# A minibinder for a Wenyingzhuangia lipoprotein

The target is a beta-barrel fold lipoprotein from Wenyingzhuangia, or possibly one domain of it. The site lies mainly on beta strands and neighbouring loops.

Target sequence: MKKRVLSMLFIAMTMIACSSDDSSNIEDESISTSEKNNFEVVYTQKGDLDESIIIFNMIGVNDGFVASNIIDKEENKDLGDKPFLSMHEKTEGTYAYTVKDKVESVMITFSSSVDEEASKALEINIKVLKDDKEVYNQDEKIEIGKTLISKSFSVE

Starting binder, 85 residues: DDSIVKILKELMEYSIKELKELKKKKSKKYLERAIRIVVKHITEIAKNNGNTNPDYRDYIKSLLKDFYDELRKNFPDIDLKDVLQ

This is the structural model for those sequences.
Amino acid sequence: MKKRVLSMLFIAMTMIACSSDDSSNIEDESISTSEKNNFEVVYTQKGDLDESIIIFNMIGVNDGFVASNIIDKEENKDLGDKPFLSMHEKTEGTYAYTVKDKVESVMITFSSSVDEEASKALEINIKVLKDDKEVYNQDEKIEIGKTLISKSFSVE
Amino acid sequence: DDSIVKILKELMEYSIKELKELKKKKSKKYLERAIRIVVKHITEIAKNNGNTNPDYRDYIKSLLKDFYDELRKNFPDIDLKDVLQ
Repeated sequence: MKKRVLSMLFIAMTMIACSSDDSSNIEDESISTSEKNNFEVVYTQKGDLDESIIIFNMIGVNDGFVASNIIDKEENKDLGDKPFLSMHEKTEGTYAYTVKDKVESVMITFSSSVDEEASKALEINIKVLKDDKEVYNQDEKIEIGKTLISKSFSVE
Repeated sequence: DDSIVKILKELMEYSIKELKELKKKKSKKYLERAIRIVVKHITEIAKNNGNTNPDYRDYIKSLLKDFYDELRKNFPDIDLKDVLQ
């Protein structure tokens, strides 16, 4: 019986890992149906972007594989399946990224640094919509001169 | 799971590509800051995946070492000792 689990990163956060169980025994394997959904990430940024560095990744995942391209909704632009986004190159405001195809989960990674010469702190919000329903919403504030905040998580 | 390791490997490759493009557009000081953030970003992803998947831990460490070597190769003028442990 085989179970595919969420991304390794999500498993670490929830302590729900595939066990090291040797399932070559005669155990009957359960059949599971993994639900696929639309996912949208709504990202908001405000700060001294010229004096900040901001890296953002979004990856759609089915059964542990990259399973969808990512669409920039405002530009109606396909970014490929593993966009590496330098958000400090964009203006203050709100940006929306969606999976092109329905997926079981999205993995999101965010890192930032605000230079000591920046005029103000960086404020960001990350919101995730699953089939248009908000399922994740977090604010982060990165103070002037703070070199890095790294966050990595999965949403199902 | 081979797919999660593949994702990490592709992020490593893509980040080096983006840093090379950034080198053409920005000052050395800016590039240095960007490389430092990318290193921390990728290192955290690699550590998290290694911690949750012991069977892949050594391979993930090997990928990370190769990534650091590739950064040194492509950006020899940038001192990265403080971020590469």

All structures and outcomes here come from computer models, and none has been checked by experiment. Each mutant is compared with the reference, the best design so far. The first reference is the starting binder, which has no reliably predicted position on the target. All mutations are in the binder.

## Ser15→Ala and Ala34→Lys

Would these mutations be a gain or a loss for predicted binding? Neither one. With a hydroxyl removed from helix 1 and a charge added to helix 2, placement remains uncertain.

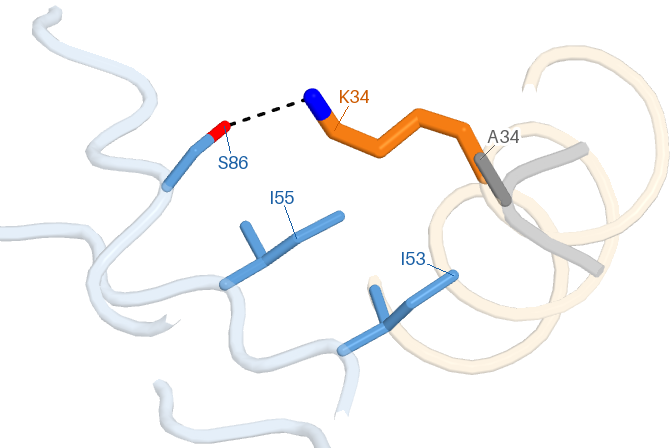
Ala34→Lys with target Ile53, Ile55 and Ser86; close-ups show old side chains in gray, new ones in orange and target residues in blue. Dashes in these pictures mark polar contacts in a single prediction; the text goes by what most predictions agree on, which may be fewer bonds.

## Tyr30→Phe, Arg33→Val and Ala34→Val

How is this mutant predicted to bind? More weakly than the reference. Helix 2 becomes more hydrophobic, but there are no dependable contacts to explain the loss.

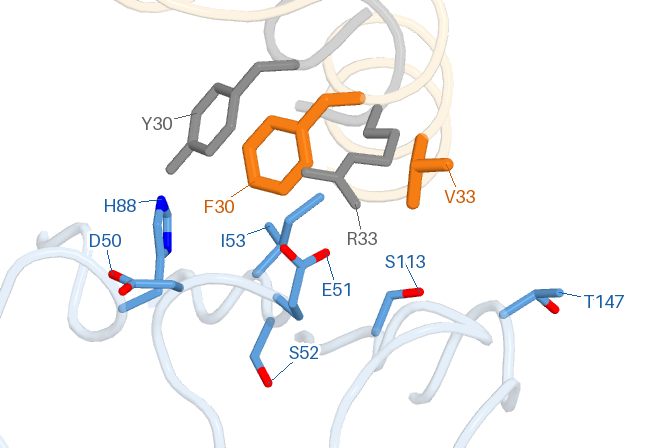
Arg33→Val and Tyr30→Phe with target Glu51, Ile53 and His88.

## Asp1→His and Ser3→Gln

What is the likely effect of these mutations? Likely no real change in binding. The N-terminal loop loses an acidic side chain, and the binder stays unsettled.

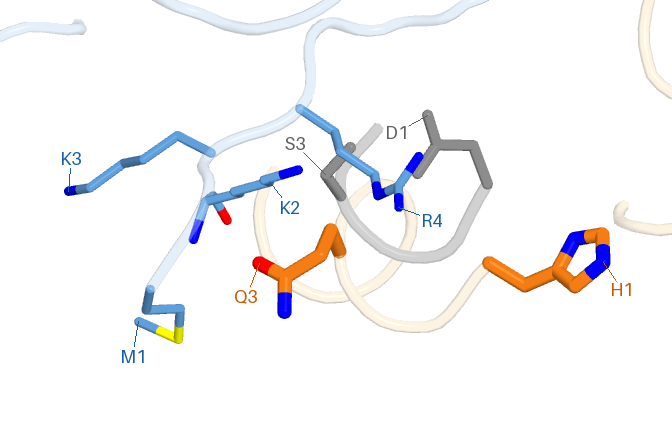
Ser3→Gln and Asp1→His with target Met1 to Arg4, the old binder overlaid on the new pose.

## Arg33→His, Ile37→Lys and His41→Thr

Do these mutations hurt binding? Yes, in the model they do. All lie along one face of helix 2, though no clear interface reveals which matters.

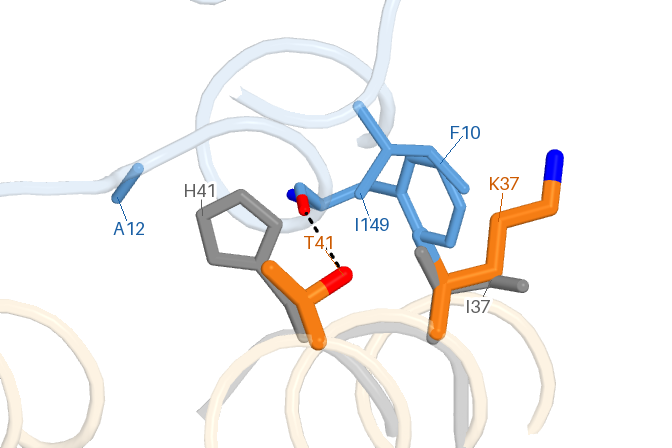
His41→Thr and Ile37→Lys with target Phe10, Ala12 and Ile149, the old binder overlaid on the new pose.

## Ile4→Tyr, Leu11→Ile and His41→Gln

Is this set a predicted gain or loss? A loss. Two hydrophobic positions in helix 1 change shape and helix 2 loses a ring, with docking still unresolved.

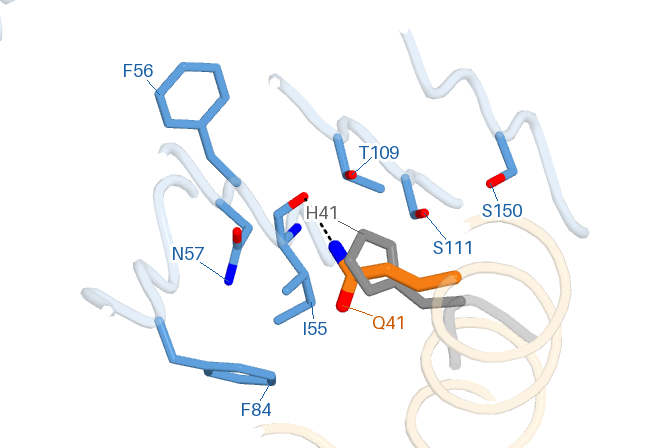
His41→Gln with target Ile55, Asn57, Phe84 and Ser111.

## Ile4→Val, His41→Tyr and Ile45→Leu

How does this mutant's modelled binding compare? It is weaker than the reference's. Two hydrophobic swaps accompany a larger ring at position 41, and the cause is unclear.

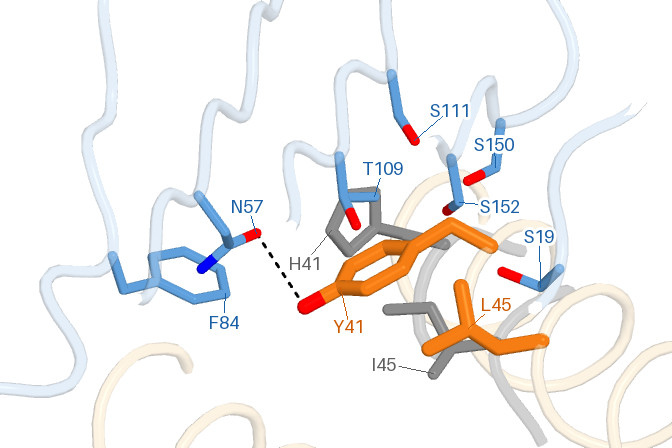
His41→Tyr and Ile45→Leu with target Asn57, Phe84 and Thr109.

## Tyr30→Leu and Ile45→Glu

What are these mutations likely to do? Likely weaken binding. Helix 2 loses an aromatic ring and gains an acid, without finding a definite site.

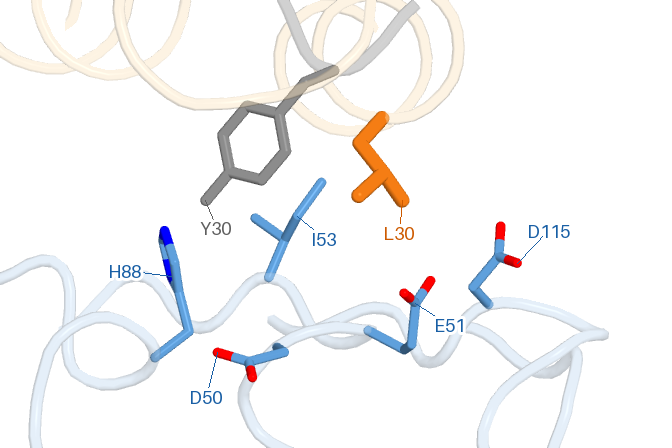
Tyr30→Leu with target Glu51, Ile53 and His88.

## Tyr14→Met and His41→Tyr

Does this pair harm predicted binding? Yes, and placement stays uncertain. Every mutant replacing His41 has fared worse, hinting that it matters, although it never changes alone.

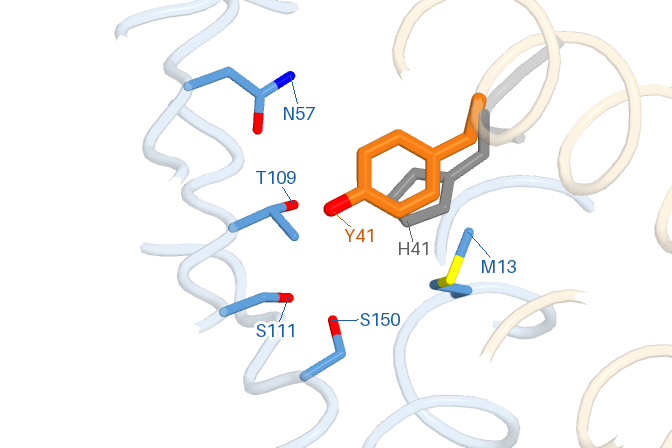
His41→Tyr with target Asn57, Thr109 and Ser111, the old binder overlaid on the new pose.

## Ile37→Tyr, Lys40→Leu and Asn49→Ile

Would the model count these as a gain or a loss? A loss. Extra bulk and hydrophobic surface on helix 2 produce no convincing interface.

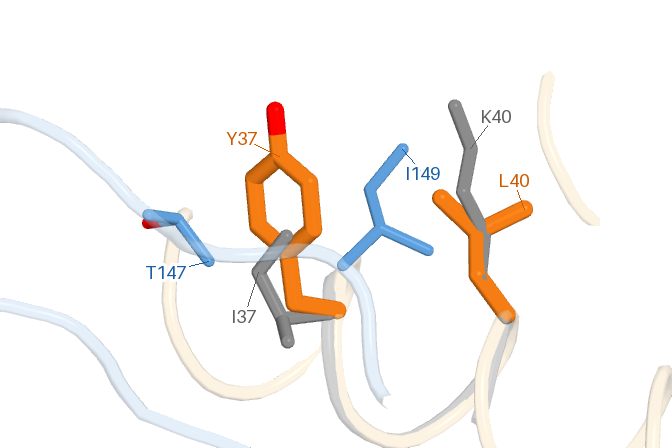
Ile37→Tyr and Lys40→Leu with target Thr147 and Ile149, the old binder overlaid on the new pose.

## Ile7→Ala, Glu18→Asp and Ile37→Val

How is this mutant expected to bind? More tightly than the reference, and a defined interface appears. In helix 1, Ala7 rests against target Lys82 and Asp18 grazes target Phe84. In helix 2, Val37 nestles against target Ile53, Ser111 and Leu148.

All three side chains shrink, which may let the helices approach the barrel, though their individual contributions are unknown. This mutant becomes the reference.

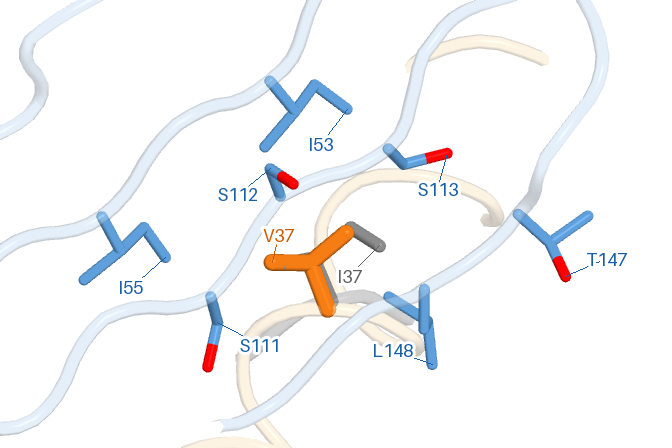
Ile37→Val with target Ile53, Ser111 and Leu148.

## Asp1→Met, Arg33→Phe and Lys40→Ser

What is the likely effect here? Likely a large loss in binding. In the reference, Asp1 brushes target Phe65 and Lys40 lies against target Leu148. Arg33 contacts target Ile53, hydrogen-bonds to target Ser113 and forms a salt bridge with target Asp115.

The mutant has no dependable placement. Phenylalanine cannot make arginine's polar links, a plausible cause, but the other mutations may contribute.

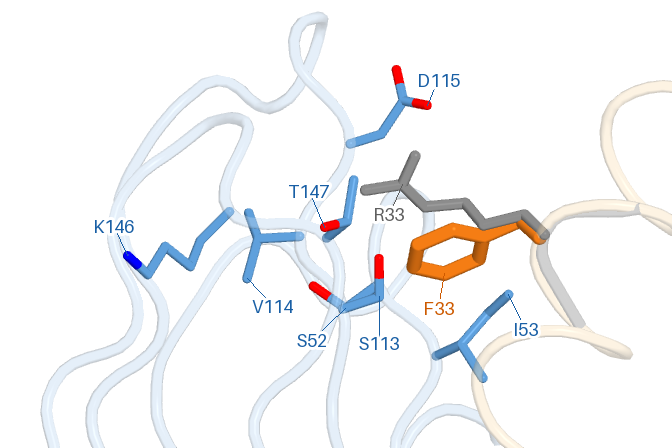
Arg33→Phe with target Ile53, Ser113 and Asp115, the mutant overlaid on the reference's pose.

## Asp1→Gln and Lys29→Arg

Do these mutations hurt predicted binding? No, they help greatly. Gln1 settles against target Phe65, which Asp1 only skimmed. In helix 2, Arg29 forms a salt bridge with target Asp115, which Lys29 scarcely reached.

Arginine's broad charged tip suits a carboxylate, and neutral glutamine may sit more easily beside an aromatic ring. The binder also shifts, and neither mutation can take sole credit. Both carry forward.

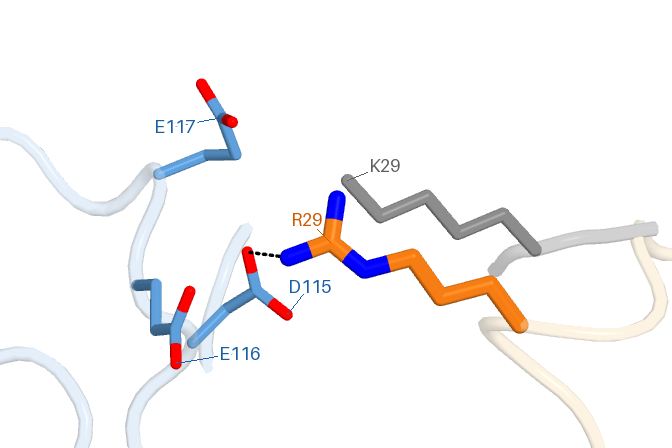
Lys29→Arg with target Asp115, Glu116 and Glu117.

## Tyr14→Asn, Lys40→Ala and Ile45→Ala

Are these a gain or a loss for computed binding? A large gain. Lys40 only grazed target Leu148 and Ser150, whereas Ala40 fits against the leucine and hydrogen-bonds to the serine through its backbone. Ile45 pressed on target Thr109, while Ala45 only brushes it and target Ser152. Position 14 makes no lasting target contact either way.

The binder shifts, and its Arg33 gains a hydrogen bond to the backbone of target Glu51. Shorter side chains may let helix 2 lie closer to the sheet, though no mutation is tested alone. This mutant is the new reference.

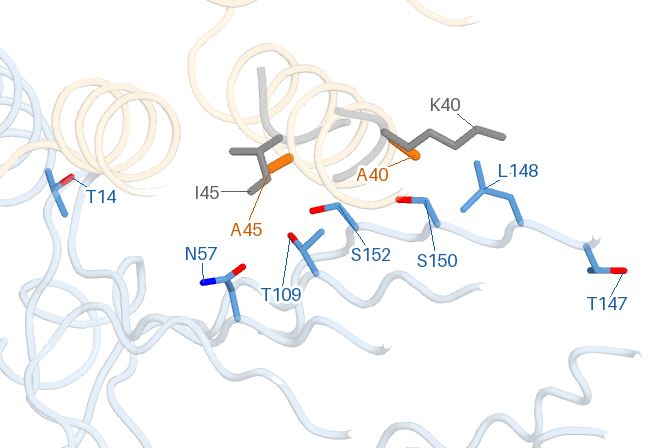
Lys40→Ala and Ile45→Ala with target Thr109, Leu148, Ser150 and Ser152.

## Gln1→Asn, Ser3→Gly and Ile4→Pro

How does the model expect this mutant to bind? Far more weakly than the reference. Ile4 lay among target Ile59, Val61, Gly64, Phe65 and Met107, with a backbone hydrogen bond to the glycine. Pro4 keeps only target Val61 and Met107, and lacks the backbone NH needed to donate a hydrogen bond.

Gly3 loses Ser3's snug contact with target Phe65, and Asn1 loses Gln1's faint contacts. The binder's Asp2 also gives up its backbone bond to target Val66 and its salt bridge with target Lys82, suggesting that the N-terminus comes loose.

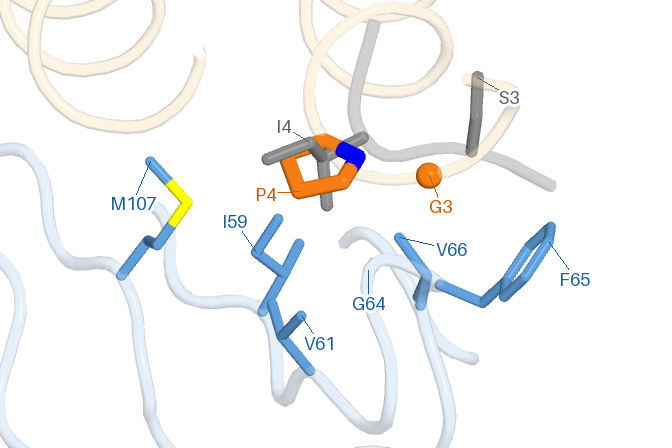
Ile4→Pro and Ser3→Gly with target Val61, Gly64, Phe65 and Met107.

## Ser3→Gly and Ile4→Pro

What is the likely effect of just this pair? Likely a large loss again, so the drop does not require Gln1→Asn. Gly3 only skims target Gly64 and Phe65, and Pro4 trades Ile4's hydrophobic contacts and backbone bond for a slight touch on target Gly64.

As the binder shifts, its Glu44 meets target Lys151, but its Asn48 loses target Phe153 and Ser154. The N-terminus thus appears to help position helix 2.

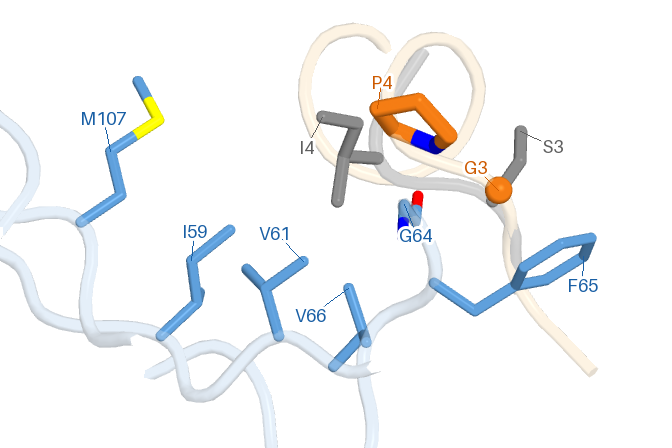
Ile4→Pro and Ser3→Gly with target Ile59, Val61, Gly64 and Phe65.

## Leu11→Ser, Asn48→Tyr and Asn49→Trp

Do these mutations hurt modelled binding? Yes. Leu11 sat against target Phe84, while Ser11 only grazes it and target Asn57. Tyr48 keeps Asn48's packing and bonds to target Ser154, but drops the hydrogen bond to target Ser152. Trp49 covers target Ile59 and Met107, where Asn49 only brushed the methionine.

The binder's Glu44 gains contacts with target Lys151 and Ser152, while its His41 loses target Phe110. The added contacts may not repay the lost hydrophobic cover on target Phe84, but the blame cannot be divided.

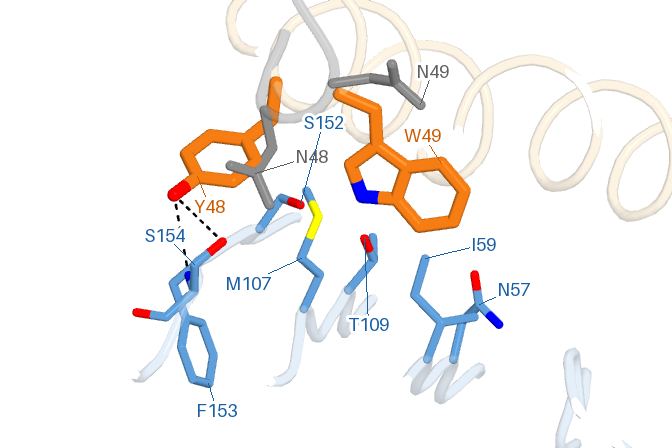
Asn48→Tyr and Asn49→Trp with target Ile59, Met107, Ser152 and Ser154.

## The resulting design

The best design carries Asp1→Gln, Ile7→Ala, Tyr14→Asn, Glu18→Asp, Lys29→Arg, Ile37→Val, Lys40→Ala and Ile45→Ala. It has a confidently modelled interface and is predicted to bind far better than the start.

Final sequence: QDSIVKALKELMENSIKDLKELKKKKSKRYLERAIRVVVAHITEAAKNNGNTNPDYRDYIKSLLKDFYDELRKNFPDIDLKDVLQ

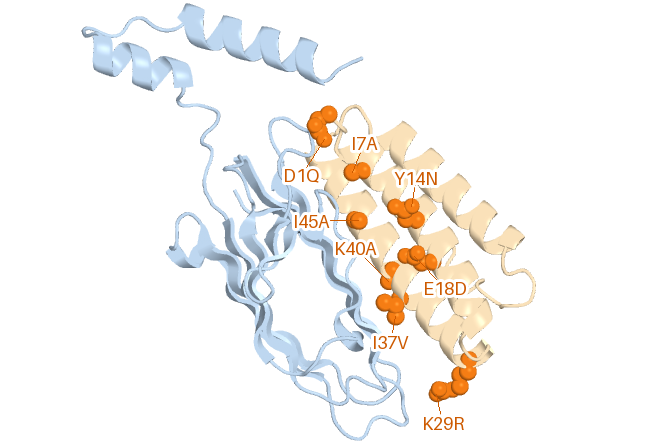
The final complex, with the target pale blue, the binder pale orange and side chains that differ from the start as orange spheres.

## What this target wants from a binder

The predictions favor an anchored N-terminus. The binder's Ile4 fills the hydrophobic patch around target Val61, Phe65 and Met107, while its Asp2 and Ile4 make backbone bonds to that loop. Its acidic Asp2 and Glu10 pair with target Lys82, and its hydrophobic Leu11 covers target Phe84.

Along helix 2, they favor arginines at 29 and 33 facing target Asp115, Tyr30 against target Ile53, and compact Val37 and Ala40 against target Leu148. Polar side chains complete the interface: His41 hydrogen-bonds to target Asn57 and Ser111, and Asn48 to target Ser152 and Ser154. Small residues at 7 and 45 also feature in predicted gains.

The models argue against glycine at 3 with proline at 4, replacing Arg33 or His41, and combining a small polar residue at 11 with bulky aromatics at 48 and 49. These lessons come from grouped mutations, so each single-position preference remains an inference.